Shaping a minibinder for a glucosamine/galactosamine-6-phosphate isomerase domain

A phenylalanine juts from a strand of the target, a glucosamine/galactosamine-6-phosphate isomerase domain-containing protein, and several binder side chains gather around it. The binder, 69 residues long, lays a strand alongside this one and rests two helices on the neighbouring surface. All structures and binding outcomes here are computed, and none comes from an assay.

Target sequence: MFHLDEYIDIHETHPASFRKYLRERLINKVPLENFYLIKGDVEEPEAECERLGKIINEKEVDVTFVGIGENGHLAFNDPPANFETKKPYIVVELDEHCRRQQFGEGWFKSLNEVPYKAISMSINQIMKSKNIICTVPDSRKAQAVKDCLECDISVCHPASILRKHKNAFLFLDKNSAKLLKEYKFSC

Starting binder: MKKEIIIKLAGNSGVYLFDNKEDSFEGNEEQESFIVKILKESFSAFKPEEKNDENLRIFTRAMFELHSR

Co-folded model of the target and the binder:
Amino acid sequence: MFHLDEYIDIHETHPASFRKYLRERLINKVPLENFYLIKGDVEEPEAECERLGKIINEKEVDVTFVGIGENGHLAFNDPPANFETKKPYIVVELDEHCRRQQFGEGWFKSLNEVPYKAISMSINQIMKSKNIICTVPDSRKAQAVKDCLECDISVCHPASILRKHKNAFLFLDKNSAKLLKEYKFSC
Amino acid sequence: MKKEIIIKLAGNSGVYLFDNKEDSFEGNEEQESFIVKILKESFSAFKPEEKNDENLRIFTRAMFELHSR
Repeated sequence: MFHLDEYIDIHETHPASFRKYLRERLINKVPLENFYLIKGDVEEPEAECERLGKIINEKEVDVTFVGIGENGHLAFNDPPANFETKKPYIVVELDEHCRRQQFGEGWFKSLNEVPYKAISMSINQIMKSKNIICTVPDSRKAQAVKDCLECDISVCHPASILRKHKNAFLFLDKNSAKLLKEYKFSC
Repeated sequence: MKKEIIIKLAGNSGVYLFDNKEDSFEGNEEQESFIVKILKESFSAFKPEEKNDENLRIFTRAMFELHSR
């Protein structure tokens, strides 16, 4: 199991830590053989990206779970996303819009506590997964869903790249699907 | 359980509509069962003897909750 993303400069005990969530809700509950967590609080985040990159390059990822952000991002690959990098894990900057969204979700006590950077699995690495399961509930996602499914595939709509994958299963609810027209794509 | 694909995409890809009954961790049973079926066919993070419905549902719920935010 490979970790999708993690904030830089927060300890694994922080309430917003994705490592904390994965330990408490998954790793401690089911007997996974291997799990590779992102160490977001190391002194050299780029060295952590290289460490994980070497491990994942020797593996095939069977299934990746993702969501779609309100701006269309996958993991922390905010628009305009880097579709070109072949590095499996990259340091990304969280822009002010993304940081305000993360603050609004209630995991941080102030905007100043929201990290400015994260380590994220790259778009190319996500797309190498044999299967992608994408869950996108709620009306706050409806515009991003419309953009990613109905506009041209582009770095400005990062999750639009999922339409190129042969085994991507997107799960919407009535609220997140609200702005979609009739389906117009054929397989 | 019956699943309705609302948009067909490339290959086996598609967009599915599910009815999320609440903002809880569980999601709906139909979505969970569909994902468990995909995991049974392809997922290798468990030993074969541990790749059972209970463990796959726990895994699916945790990942669904994490990525629904």

That phenylalanine is the target's F171. Every mutation below is in the binder, and each mutant is compared with the working design, the best so far, which changes only when a mutant is predicted to improve on it.

1. In what direction, if any, would F59M with H67Y move binding? Both sit in the binder's second helix, where F59 lies against target L26, L32 and F65, and H67 touches target L4, F65 and V66, hydrogen-bonding to the F65 backbone. Prediction: No direction; it stays about level. M59 keeps target L26 but trades L32 and F65 for M1, while Y67 keeps its neighbours without the hydrogen bond. Binder F43 picks up target L32, which may offset some of the loss.

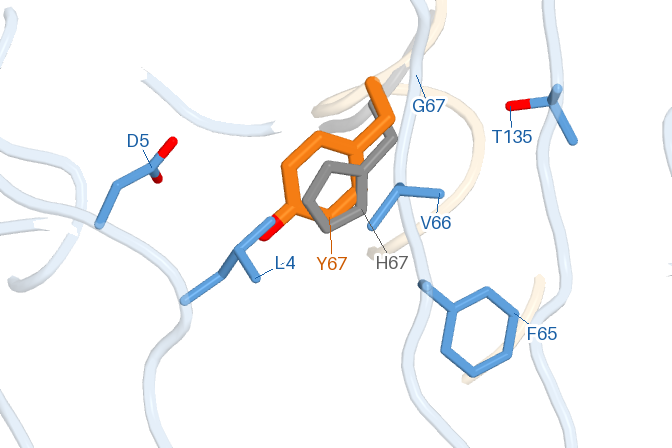
H67Y near target L4, F65 and V66, with the old side chain gray, the new one orange and target residues blue. Only one of the repeated predictions is pictured each time, with dashes for its possible hydrogen bonds; only those that persist from model to model count as bonds in the text.

2. Tighter or looser binding after Q31L? Q31, in the first helix, rests against target F171. Prediction: Tighter. L31 touches the same ring, and binder F25 now reaches it too. A hydrocarbon side chain probably suits this aromatic face better than a polar amide. Q31L enters the working design.

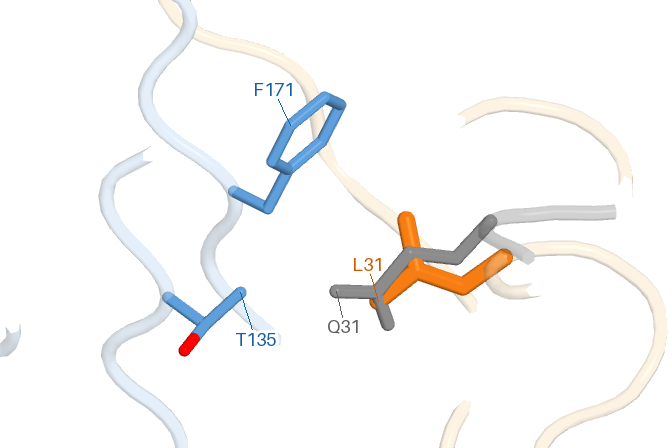
Q31L beside target F171 and T135.

3. Does S13E with F64Y impair binding? S13, in the pairing strand, hydrogen-bonds to the target backbone from H165 to A168, and F64, in the second helix, touches target T135. Prediction: Yes, binding is impaired. Y64 still meets T135, but E13 loses the serine's hydrogen bonds, and adjacent bonds from binder N12 and G14 disappear. Glutamate may be too long for this turn of the target, though the mutations are not tested separately.

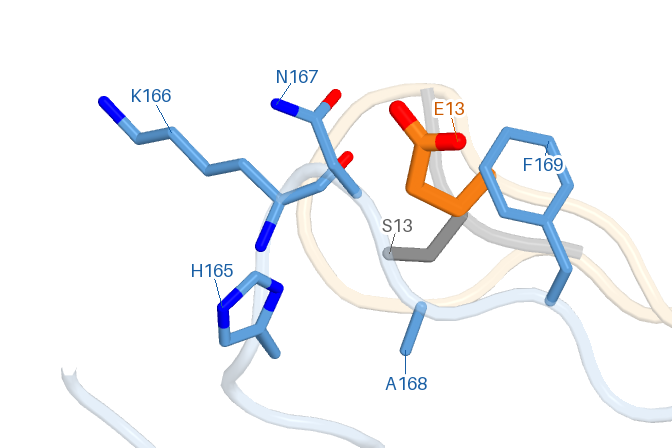
S13E against target H165 through F169.

4. Which way, if at all, would F18L move binding? The binder's F18, in the pairing strand, touches target F171 and makes a backbone hydrogen bond with L172. Prediction: Downward. L18 keeps both interactions, so its own contacts do not explain the drop. Binder I35, L39 and F43 lose contact with target F171, F65 and V63 respectively, suggesting that the larger ring helps seat the first helix.

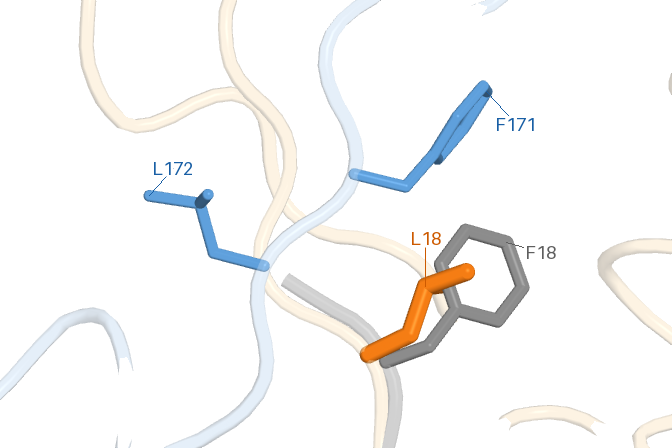
F18L next to target F171 and L172.

5. Tighter or looser after Y16H? Y16, in the same strand, spans target F169 and F171 while its backbone pairs with L170 and L172. Prediction: Looser. H16 retains the pairing and target F171 but loses F169. Its smaller, more polar ring is probably a poorer cover for these phenylalanines.

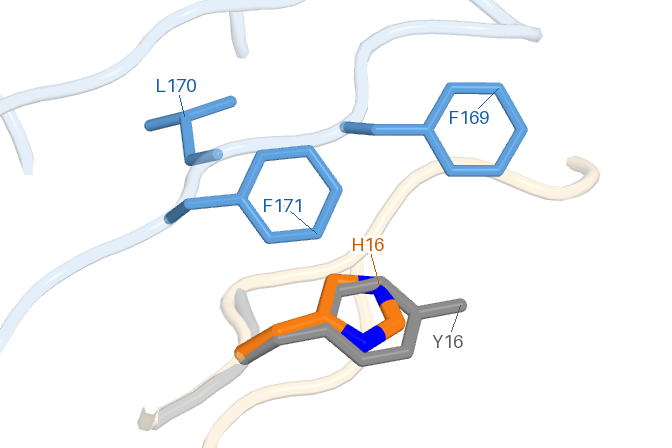
Y16H over target F169, L170 and F171.

6. Do L17A and K47M impair binding? L17, in the pairing strand, meets target L172, D173 and K174, and the loop residue K47 lies along target E33. Prediction: Yes, binding suffers. A17 only grazes L172, and M47 hardly reaches E33. Lost hydrophobic bulk at the strand, a lost positive charge near the glutamate, or both could be responsible.

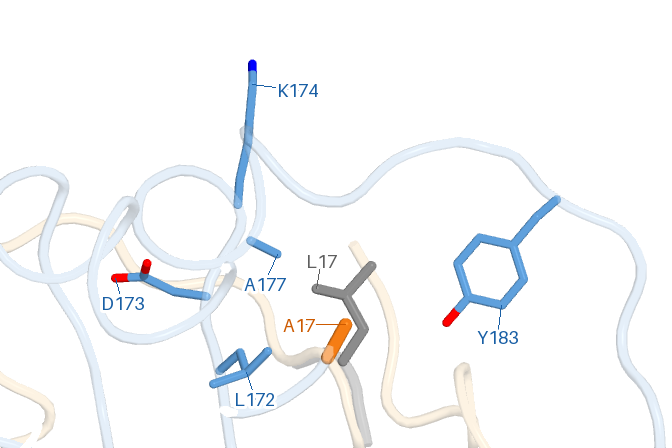
L17A near target L172, D173 and K174.

7. In what direction would L17F with F25W move binding? L17 again starts against target L172, D173 and K174, while the loop residue F25 nestles among target T135, P137, F171, L172 and D173. Prediction: Downward. W25 keeps all those neighbours, but F17 leaves its former partners for target A177. A rigid ring may fit poorly where leucine sat, although tryptophan's extra bulk could also carry a cost.

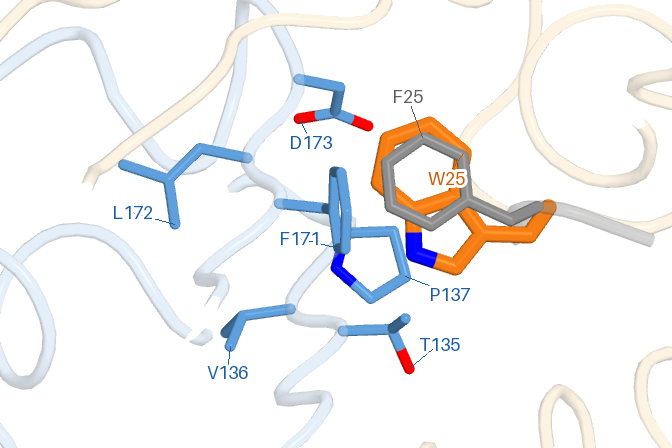
F25W among target T135, P137, F171, L172 and D173.

8. Tighter or looser binding after I6V and F59Y? I6, in the first strand, only brushes target E182 and Y183, and F59 lies against target L26, L32 and F65. Prediction: Tighter. V6 settles against Y183, while Y59 keeps the phenylalanine's partners and adds target M1. Tyrosine plausibly preserves the ring's fit while extending its reach, but the shorter valine may matter as much. Both mutations are carried forward.

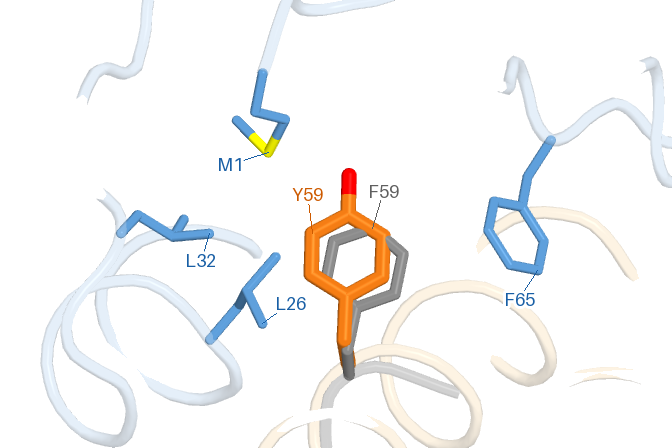
F59Y among target M1, L26, L32 and F65.

9. Does N20W impair binding? N20, in the loop after the pairing strand, touches target D173. Prediction: No; binding is left essentially intact. W20 keeps D173 and adds target P137. There seems to be room for a large ring here, but the extra contact brings no evident benefit, and the working design keeps asparagine.

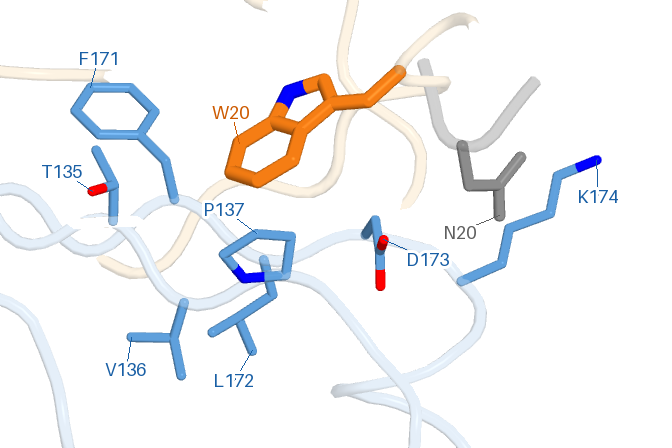
N20W near target P137 and D173.

10. In what direction, if any, would L17I with E50D move binding? L17 now touches target L172, Y183 and F185, and the loop residue E50 touches target P31. Prediction: No direction; it stays roughly put. I17 keeps Y183 and shifts toward target D173, K174 and A177, while D50 still reaches P31. Both swaps preserve the side chain's chemistry, which probably explains the tolerance. Neither is kept.

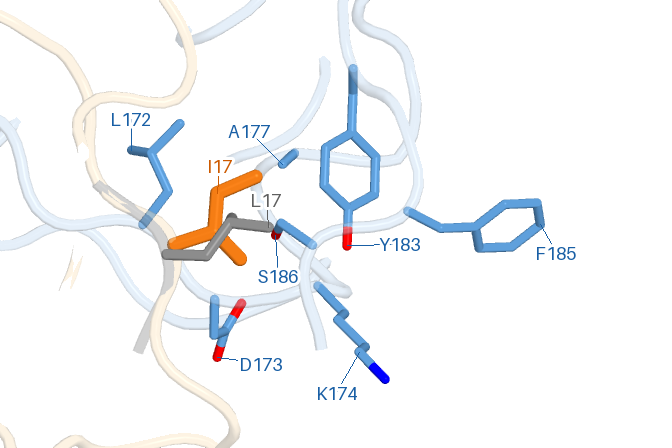
L17I near target L172, K174, A177 and Y183.

11. Tighter or looser after L39G? L39, in the first helix, covers target V63 and F65. Prediction: Much looser. G39 makes no lasting contact with the target, and binder S42 loses its hydrogen bond to target N131. Removing the side chain likely leaves a hollow over a hydrophobic patch, and glycine may also destabilize the helix.

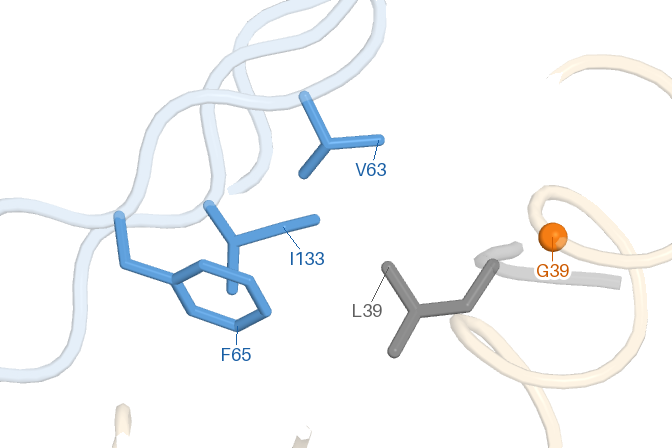
L39G above target V63, F65 and I133.

12. Does A45H impair binding? A45, in the loop between the helices, makes a backbone hydrogen bond with target E33. Prediction: Yes, it weakens binding. That bond is gone, H45 only skims target D62, and binder F46 loses target V30. The bulkier side chain probably keeps the loop from lying close to the target.

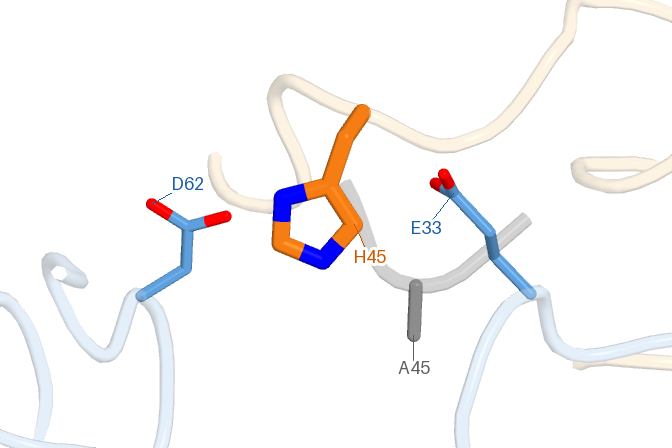
A45H near target E33 and D62, with the old binder laid onto the new pose.

13. Which way, if at all, would L31K move binding? The binder's L31 leans on target F171. Prediction: Downward. K31 finds no stable partner on the target. Its charged tip likely prefers water to the ring, consistent with leucine also being favored over glutamine here.

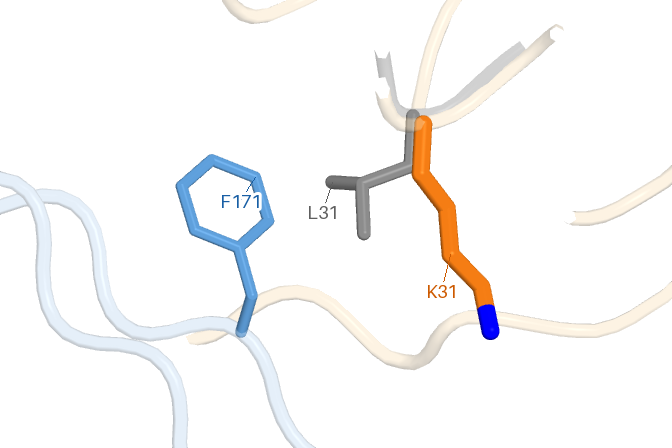
L31K beside target F171.

14. Tighter or looser after Y16I and K47F? Y16 spans target F169 and F171, and K47 lies along target E33. Prediction: Looser. I16 keeps both rings and the strand pairing. F47 moves to target V30 and L32, and binder A45 loses its backbone bond to E33. The disturbed loop is a plausible cause, though isoleucine may also cover the rings less well than tyrosine.

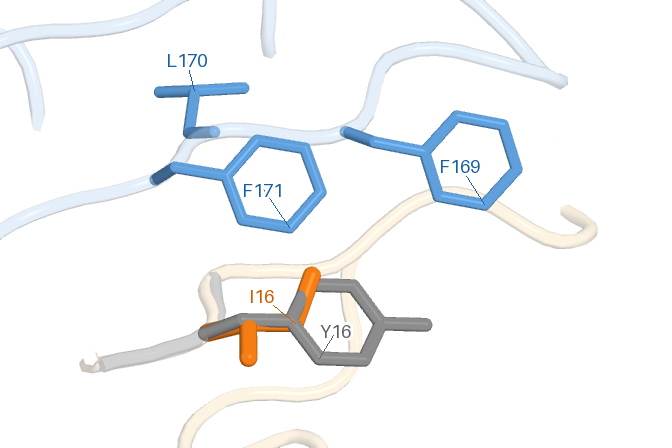
Y16I over target F169, L170 and F171.

15. Do I58E and H67N impair binding? In the second helix, I58 touches target V30, and H67 lies against target L4, F65 and V66. Prediction: No, they improve binding. E58 keeps V30 and adds a salt bridge to target R25. N67 gives up the histidine's contacts and hydrogen-bonds to the side chain and backbone of target T135. Each finds a suitable polar partner, so either or both could supply the gain. Both join the working design.

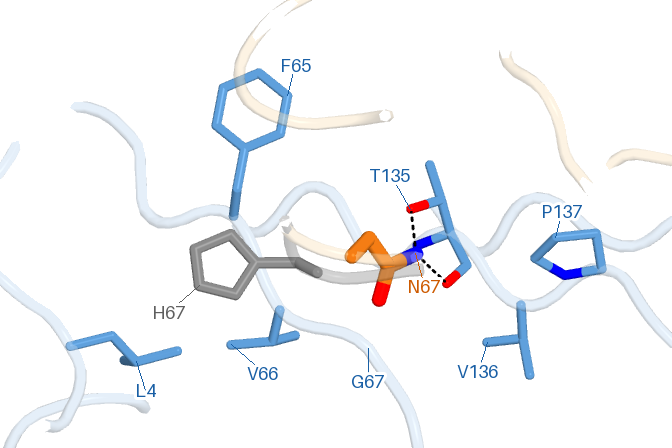
H67N near target L4, F65, V66 and T135.

16. In what direction would L17I with F18L move binding? L17 touches target L172, D173 and Y183, while the binder's F18 touches target F171 and pairs with the L172 backbone. Prediction: Downward. I17 trades D173 for target A177, L18 keeps its partners, and binder Y16 loses target F169. F18L is the likelier cause, since it lowers predicted binding alone, whereas L17I is tolerated alongside E50D.

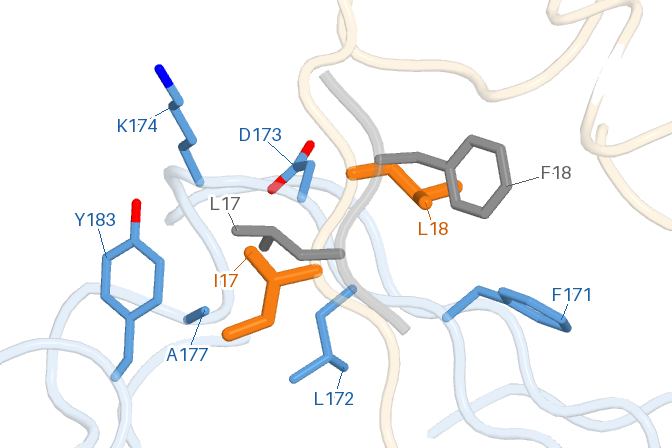
L17I and F18L near target F171, L172, A177 and Y183.

The best design overall is mutant 15, which carries I6V, Q31L, I58E, F59Y and H67N. It is predicted to bind far better than the starting binder, and its interface is modelled with confidence.

Final binder: MKKEIVIKLAGNSGVYLFDNKEDSFEGNEELESFIVKILKESFSAFKPEEKNDENLREYTRAMFELNSR

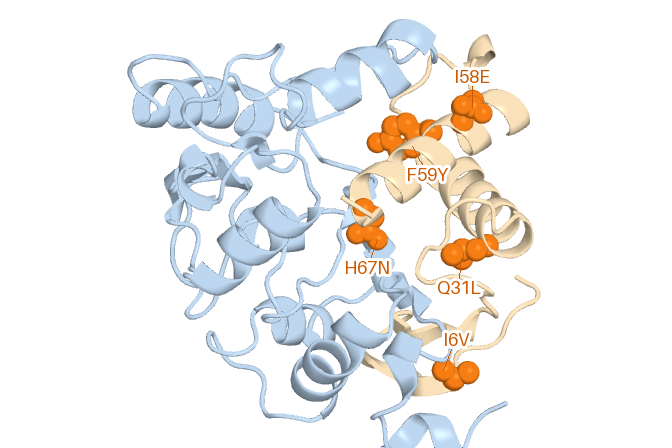
The final complex, with the target pale blue, the binder pale orange and the side chains that differ from the start shown as orange spheres.

What does this target want from a binder? The predictions favor a strand that pairs with the target backbone from K166 to L172, with a small hydrogen-bonding serine at binder position 13 and a medium aliphatic side chain at 17. They favor hydrophobic cover for target F169 and F171, supplied by aromatic rings at binder positions 16 and 18 and leucine at 31. Binder L39, over target V63 and F65, shows the largest predicted loss when removed.

Around this core, the predictions favor a small residue at binder position 45, and possibly lysine at 47, beside target E33. In the second helix they favor glutamate at 58 facing target R25, tyrosine at 59 on the L26 and F65 patch, and asparagine at 67 facing T135. These three, like valine at 6, are supported only as members of pairs. The changes to avoid, by these predictions, are polar or charged side chains on target F171, smaller replacements for the strand's aromatic rings, glycine at binder position 39, and added bulk at 45 and probably 13, where the binder hydrogen-bonds to the target backbone.